User: The target is Drosophila ryncolin-1-like: MDGSVDFYLFWDDFKKGFGNLDGEFFIGLDKLHFMTRDGDNELIIAMEDFEGNRRNAYYDRFSIGSEEEAYKLRTLGEYYGDAGDSLVRHLGEKFSTRDRNNAQWDGGNCAKERQGAWWYFNYCHDSNLMGRYNDNTRGKGINWYEFTGYETTLKRVEMKIRWKRVSRIVIHS

The starting minibinder is: NDDEITEEDLEKLKRIFADLPANGDFDDDDEGEEGEAIFFKYSNSKLSPKSRKLQKKLLRFLDSL

This is the structural model for those sequences.
């Protein structure tokens, strides 16, 4: 199993992207913002635990804001899938990294406390998919609460954008 | 800074998306008809040669903006 890319990185790394397509990677928040700016695309999250169970979460709209908006999770559409919805409470929250705290948590920096980078809210997350690989410490792993809770990290995750078919046959619009 | 995005840029993005395969999850080989762009991979799964080529095309386009 891999986990060779360290995702506990800085704001600028998440802004620009890191890793490579042949291995573990993140495309970059600026690119993600551009790809999703209209919000007329789906988000697909594929998850697998260490027992080989697979669950997916789908959202029929997805967008994030620009850097001026701290890459806020701007649009999150209707959920479907079998993983449960552990992203809805993150809607409207700003992205945070270990060196850029945008969450409203009096206890400190959620990204540092949860060893990741995410759209953290107060007291931090329902999901932490960029958390520590193979770490079952409560809330620090690769977590999706509705699937495996906070104390059982996931083995693999992929996040994808799927373009909706261009014409929804609302031709008279 | 907010970039000026032309309609031509958006159309080119749409064309690149249209060519992307509908990949199966992780190591699954499913080349359906829906285009999907992977933006985060916390996995050692390998992209098919076709998917890698098209994903690199997408990255080159995005880097040009």
């Amino acid at each position: 199993m891999d986990g060779s890319v360290d995702f506990y990185l800085f704001w600028d790394d998440f802004k620009k992207g890191f890793g490579n397509l042949d291995g573990e990677f993140f495309i970059g928040l600026d690119k993600l913002h551009f790809m999703t700016r209209d919000g007329d695309n789906e988000l697909i999250i594929a998850m697998e635990d260490f027992e080989g169970n697979r669950r997916n979460a789908y959202y029929d709209r997805f967008s994030i804001g620009s850097e001026e908006e701290a890459y806020k999770l701007r649009t999150l559409g209707e959920y479907y899938g079998d993983a449960g919805d552990s992203l809805v409470r993150h809607l409207g929250e700003k992205f945070s990294t270990r060196d850029r705290n945008n969450a409203q948590w009096d206890g400190g920096n959620c990204a540092k406390e949860r060893q990741g980078a995410w759209w953290y809210f107060n007291y931090c997350h329902d999901s932490n998919l960029m958390g520590r690989y193979n770490d079952n410490t409560r809330g620090k792993g690769i977590n999706w609460y509705e699937f495996t809770g906070y104390e059982t990290t996931l083995k693999r995750v992929e996040m994808k954008i799927r373009w909706k078919r261009v014409s929804r046959i609302v031709i008279h619009s | 800074n907010d970039d000026e995005i032309t309609e031509e840029d958006l159309e080119k993005l749409k064309r690149i998306f249209a060519d992307l395969p509908a990949n199966g999850d992780f190591d699954d080989d499913d080349e359906g008809e829906e285009g999907e762009a992977i933006f985060f991979k916390y996995s050692n799964s390998k992209l098919s040669p076709k998917s890698r080529k098209l994903q690199k095309k997408l990255l080159r386009f995005l880097d040009s903006l």

Reply: Every structure and outcome here is a computational prediction, not a laboratory measurement.

User: With the starting binder as the baseline, what do I5G and F40L do?

Reply: Predicted affinity rises, and this becomes the baseline. G5 gives up isoleucine's contacts with target F34 and R37. In the binder's strand, L40 keeps target F7, F26, M130 and M159 but loses L129 and V157. A smaller hydrophobic residue seems sufficient there, though these losses don't explain the gain.

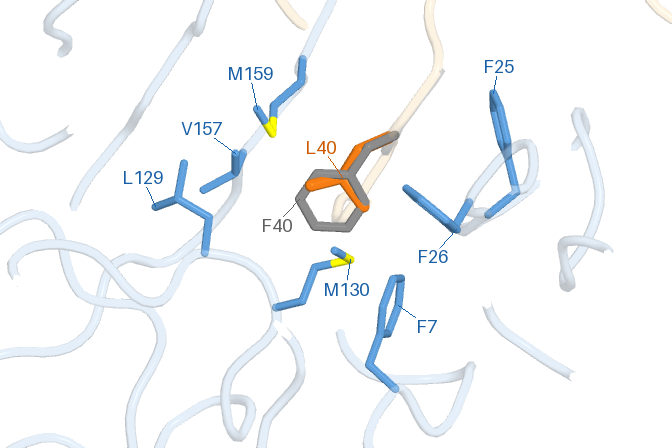
F40L, old side chain gray and new orange, with target residues including F7, F26, M130 and M159 in blue. Dashes in these pictures mark polar contacts in a single prediction; the discussion ignores those that don't recur across predictions.

User: What about E36A with L40P?

Reply: Predicted binding is far weaker, so the baseline stays. The binder loses E36's salt bridges to target K160 and R162. P40 touches only target F25 and loses the backbone hydrogen bond with M159. Proline lacks an amide hydrogen, so it probably disrupts strand pairing, although either substitution could be costly.

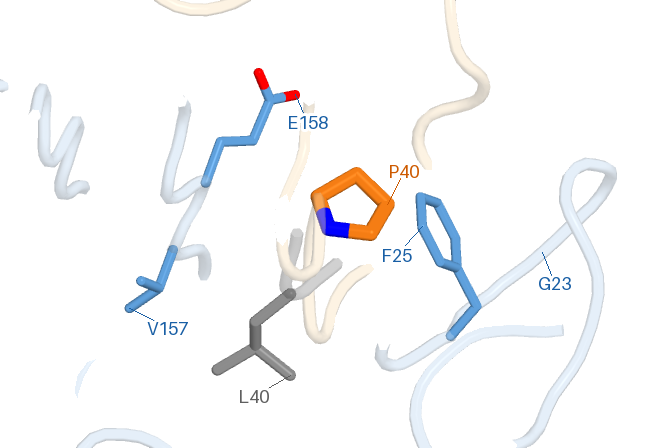
L40P, with the old binder overlaid on the new pose, near target F25, V157 and E158.

User: And K41G with S43D?

Reply: This pair is predicted to bind far worse and is dropped. G41 keeps its backbone pairing with target F25 but loses the side-chain contact and the hydrogen bond to G23. S43 rested against target R156, whereas D43 only grazes it and E158. Glycine may also loosen the strand.

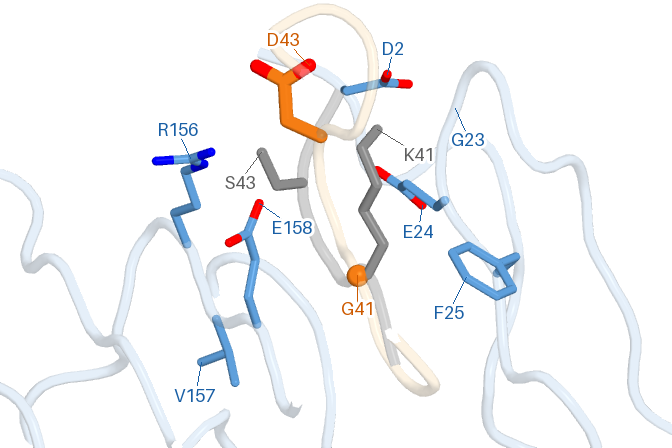
K41G and S43D beside target G23, F25, R156 and E158.

User: How do D2V, F26I and S45F fare?

Reply: They are expected to enhance affinity, and all three loop substitutions enter the baseline. F45 lies against target R156, replacing serine's hydrogen bond. I26 abandons a broad patch including target A46, R54 and E158, and position 2 makes no lasting contact either way. An aromatic ring against arginine may help, but its effect isn't isolated.

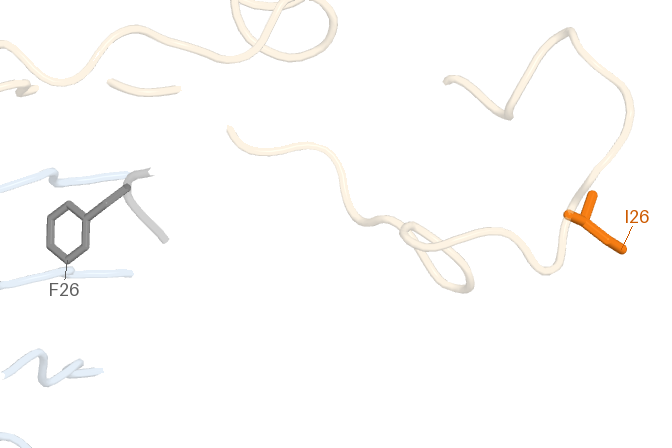
F26I, with the old binder overlaid on the new pose and no target residue close enough to draw.

User: What happens with G32H, A37I and Y42R?

Reply: Predicted affinity is essentially unchanged, and none is kept. Position 32 stays free, while I37 adds hydrophobic contact with target M35 and I161. R42 retains target F7, I142 and the hydrogen bond to G131, loses M130 and Y133, and gains bonds to L129 and E24. Arginine seems a workable substitute for tyrosine.

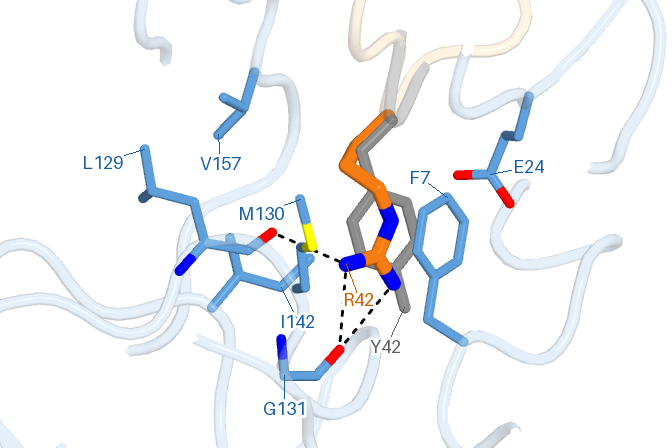
Y42R among target F7, E24, L129, G131 and I142.

User: What if Y42R comes with K41Y and N44D?

Reply: That design is predicted to bind better and becomes the baseline. Y41 loses lysine's hydrogen bond to target G23 but lies against both F25 and E158. D44 trades a hydrogen bond to target D2 for a salt bridge with R156. R42 again bonds to the backbone of target L129 and G131. Since Y42R also appears in the neutral trial, the other two are likelier sources of the gain.

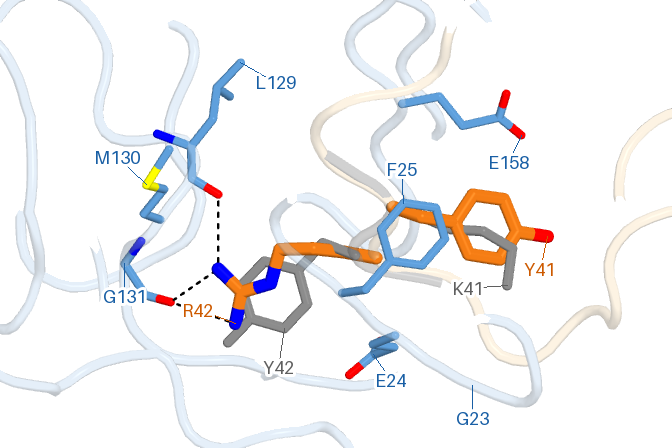
Y42R and K41Y with target F25, L129, G131 and E158.

User: What do D3A and E34P do?

Reply: Predicted binding is about the same, so the baseline stands. A3 removes a negative charge near target D30, while P34 gives up a salt bridge with target R162. These loop changes may offset each other, or both may matter little.

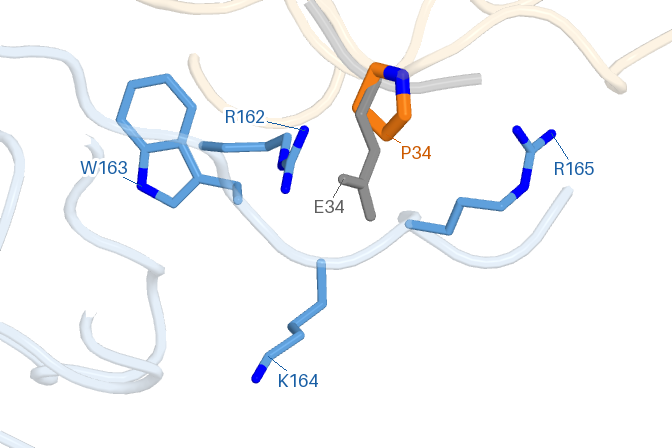
E34P near target R162, W163 and R165.

User: And E31G, A37S and F39D?

Reply: Predicted affinity falls sharply, and they are discarded. F39 filled a hydrophobic pocket lined by target I27, L32, L43, F62, M159 and I161. D39 instead sits near the like-charged target E158, S37 loses its backbone pairing with I161, and the binder shifts. Position 31 stays uninvolved. The cost of burying a carboxylate is a plausible cause.

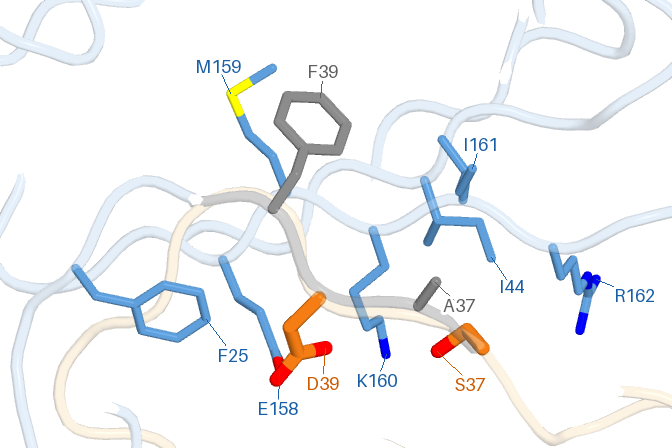
F39D and A37S near target F25, E158, K160 and I161.

User: How about F39L, Y41R and K56E?

Reply: They are expected to reduce affinity and aren't kept. L39 preserves the backbone pairing but no longer reaches target L43 or F62. R41 adds a salt bridge with target E158, and position 56 still touches target L21. Leucine may underfill the pocket, at a cost the new bridge doesn't repay.

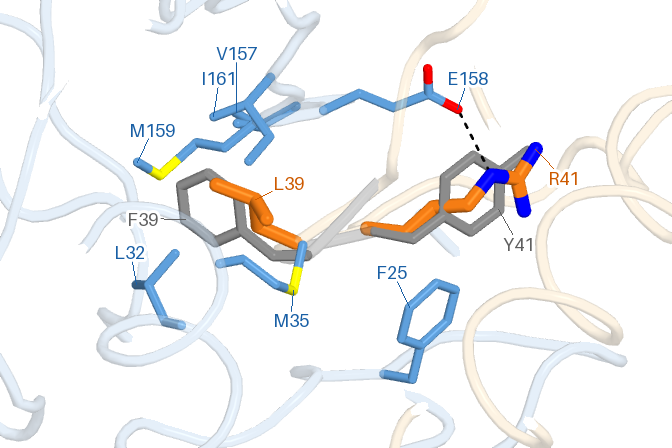
F39L and Y41R with target F25, L32, E158 and I161.

User: What comes of E7A, D30N and F61Y?

Reply: Predicted binding is weaker, leaving the baseline in place. A7 and Y61 lose faint contacts with target R37 and F34 respectively, and N30 just brushes target R168. Binder V2, which in the baseline has settled against target D30, K31 and F34, comes away. These peripheral changes don't clearly explain the decline.

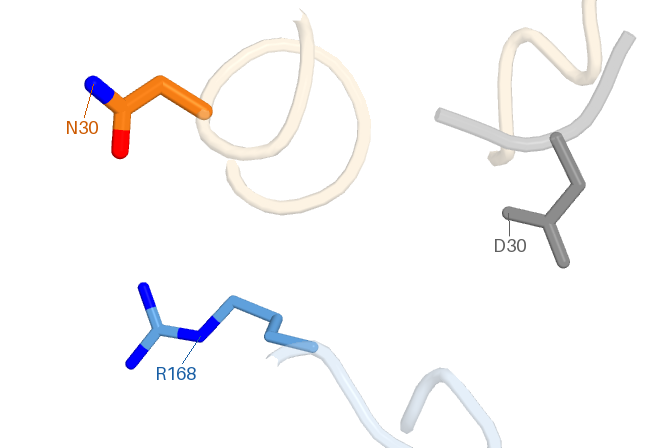
D30N near target R168, with the old binder overlaid on the new pose.

User: What about F17P, Y41Q and S43N?

Reply: The design is predicted to bind much worse and is set aside. P17 loses phenylalanine's contact with target W163. Q41 exchanges target E158 for a hydrogen bond to G23, and N43 gains bonds to target Y133 and K155. The binder also moves, possibly because proline distorts its first helix.

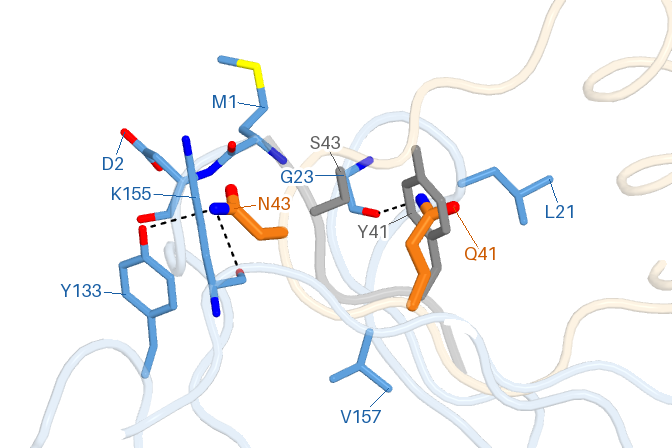
Y41Q and S43N near target D2, G23, Y133 and K155.

User: And V2D, Y41K and F45S?

Reply: Predicted affinity falls, so these reversions to starting residues are dropped. D2 leaves target D30, K31 and F34. K41 regains the bond to target G23 but loses E158. Target R156 loses both its contact with binder position 45 and its salt bridge with binder D44. This supports V2, Y41 and F45 as a group, without ranking them.

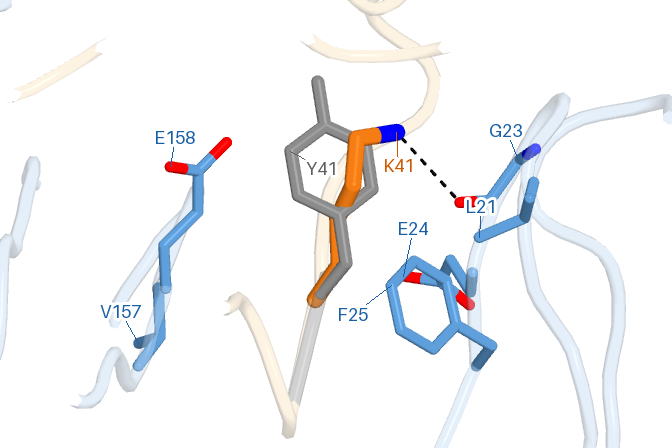
Y41K beside target G23, F25 and E158.

User: How does a trial of L10R, E34M and L62D turn out?

Reply: It is expected to reduce affinity greatly, and the baseline holds. L10 and L62, one from each binder helix, both covered target F34 and M35. Neither charged replacement stays in contact, M34 loses the salt bridge to target R162, and the binder repositions. Since losing that bridge is tolerated in the E34P trial, the leucines probably matter more.

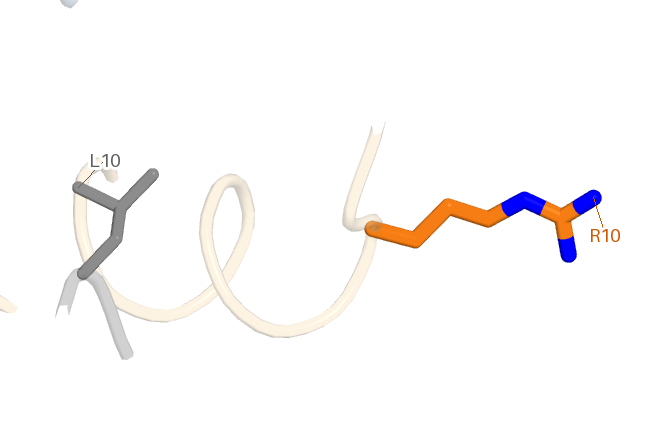
L10R, with the old binder overlaid on the new pose and no target residue near enough to show.

User: What do R42Y, S43Y and K56I do?

Reply: Predicted binding is much weaker, and none carries forward. The strand's pairing slips by one residue: Y42 bonds with target F25, as position 41 did, while Y43 takes R42's place by target F7, I142 and V157. I56 still touches target L21. Tyrosine fits at 42 in the starting design, so the neighboring Y43 may drive the slip by competing for its site.

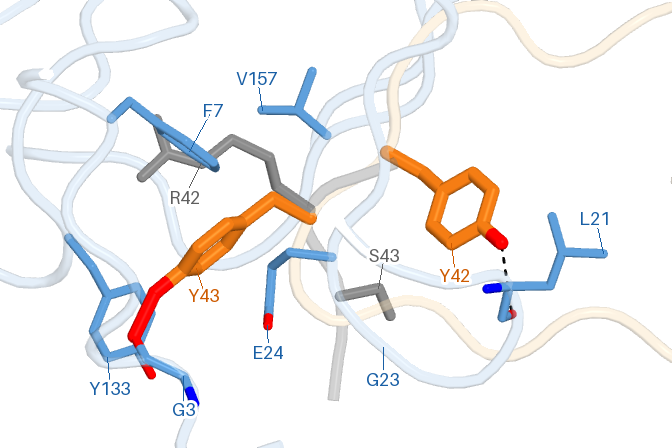
R42Y and S43Y among target F7, L21, G23, Y133 and V157.

User: And K14W with R42L?

Reply: Predicted affinity drops steeply, so both are rejected. W14 keeps target W163 and adds R165 but forfeits the salt bridge with D38. L42 still pairs with target V157, yet loses M130, I142 and the hydrogen bonds to L129 and G131. That site seems to favor a polar tip, which arginine and tyrosine both offer, though K14W may share the blame.

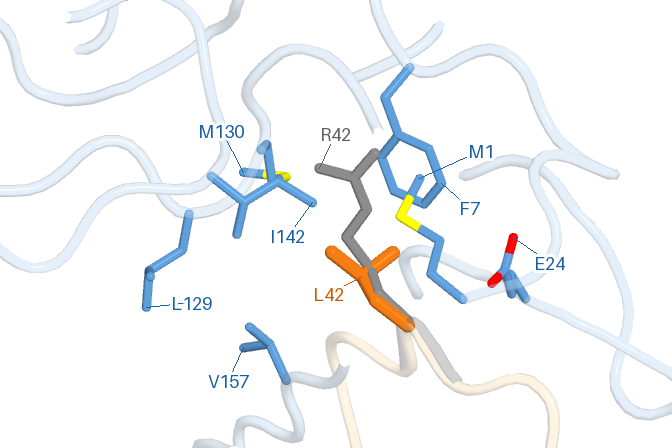
R42L near target M1, F7, L129, I142 and V157.

User: What about L13F, E34N and R42M?

Reply: This combination is predicted to bind worse, and the baseline remains. F13 adds target M35, while N34 loses the bridge to target R162. M42 reaches target F7 and I142 but cannot donate arginine's hydrogen bonds to L129 and G131, again suggesting that hydrophobic contact alone falls short there.

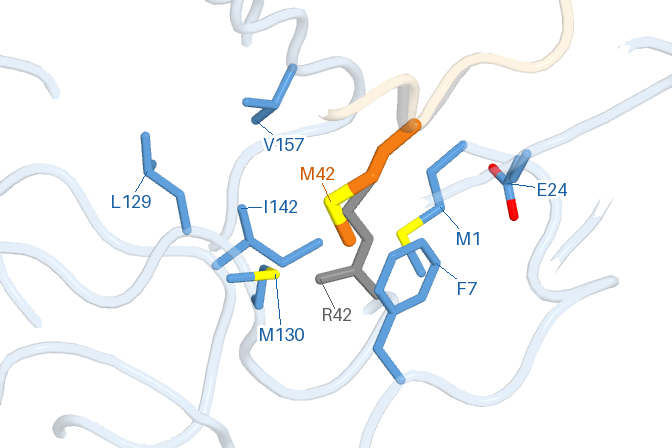
R42M near target M1, F7, L129, I142 and V157.

User: How do A18D, F39L and Q55F fare?

Reply: Predicted binding is far weaker, and they aren't adopted. L39 again loses target L43 and F62, and now K160 and I161 too. Position 18 remains off the interface, and F55 adds target F25 to its L21 contact. An underfilled pocket fits both F39L trials, though the accompanying substitutions may account for the difference in severity.

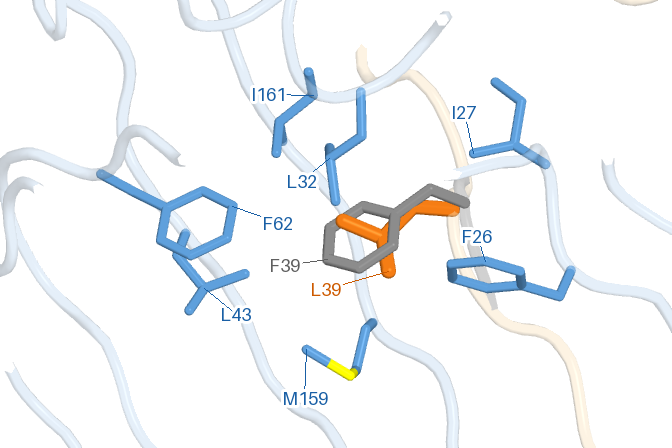
F39L with target I27, L32, L43, F62, M159 and I161.

User: Which design is best overall?

Reply: The baseline carrying D2V, I5G, F26I, F40L, K41Y, Y42R, N44D and S45F, which is predicted to bind far better than the start: NVDEGTEEDLEKLKRIFADLPANGDIDDDDEGEEGEAIFLYRSDFKLSPKSRKLQKKLLRFLDSL

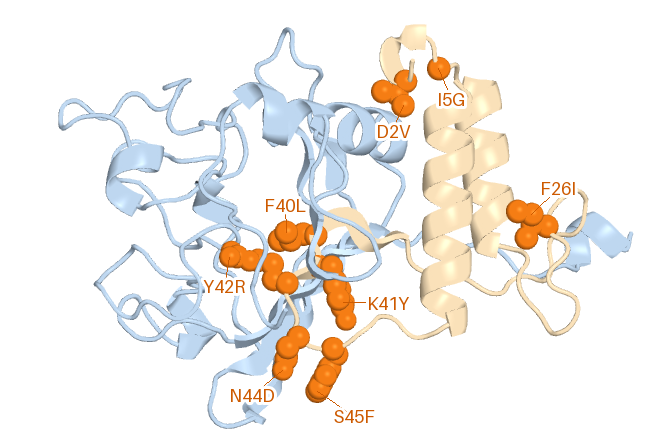
The final complex, target pale blue and binder pale orange, with side chains that differ from the start as orange spheres.

User: What does this target want from a binder?

Reply: The predictions favor a strand at binder positions 37 to 42 whose backbone pairs with target F25, I27, V157, M159 and I161. Along it, they favor phenylalanine at 39 to fill the hydrophobic pocket, a nonpolar residue such as leucine at 40, tyrosine at 41, and a long hydrogen-bond donor, arginine or tyrosine, at 42.

Around the strand, the preferred design places acidic E36 by target K160 and R162, and acidic D44 and aromatic F45 by target R156. Its helices cover target F34, M35 and W163 with hydrophobic L10, L13, F17 and L62, while binder K14 pairs with target D38.

The predictions disfavor proline in the strand or first helix, glycine at 41, charges at 10, 39 or 62, leucine at 39, and purely nonpolar residues at 42. Every trial replacing binder S43 also fares far worse. Because the substitutions all come in groups, each single-position preference remains an inference.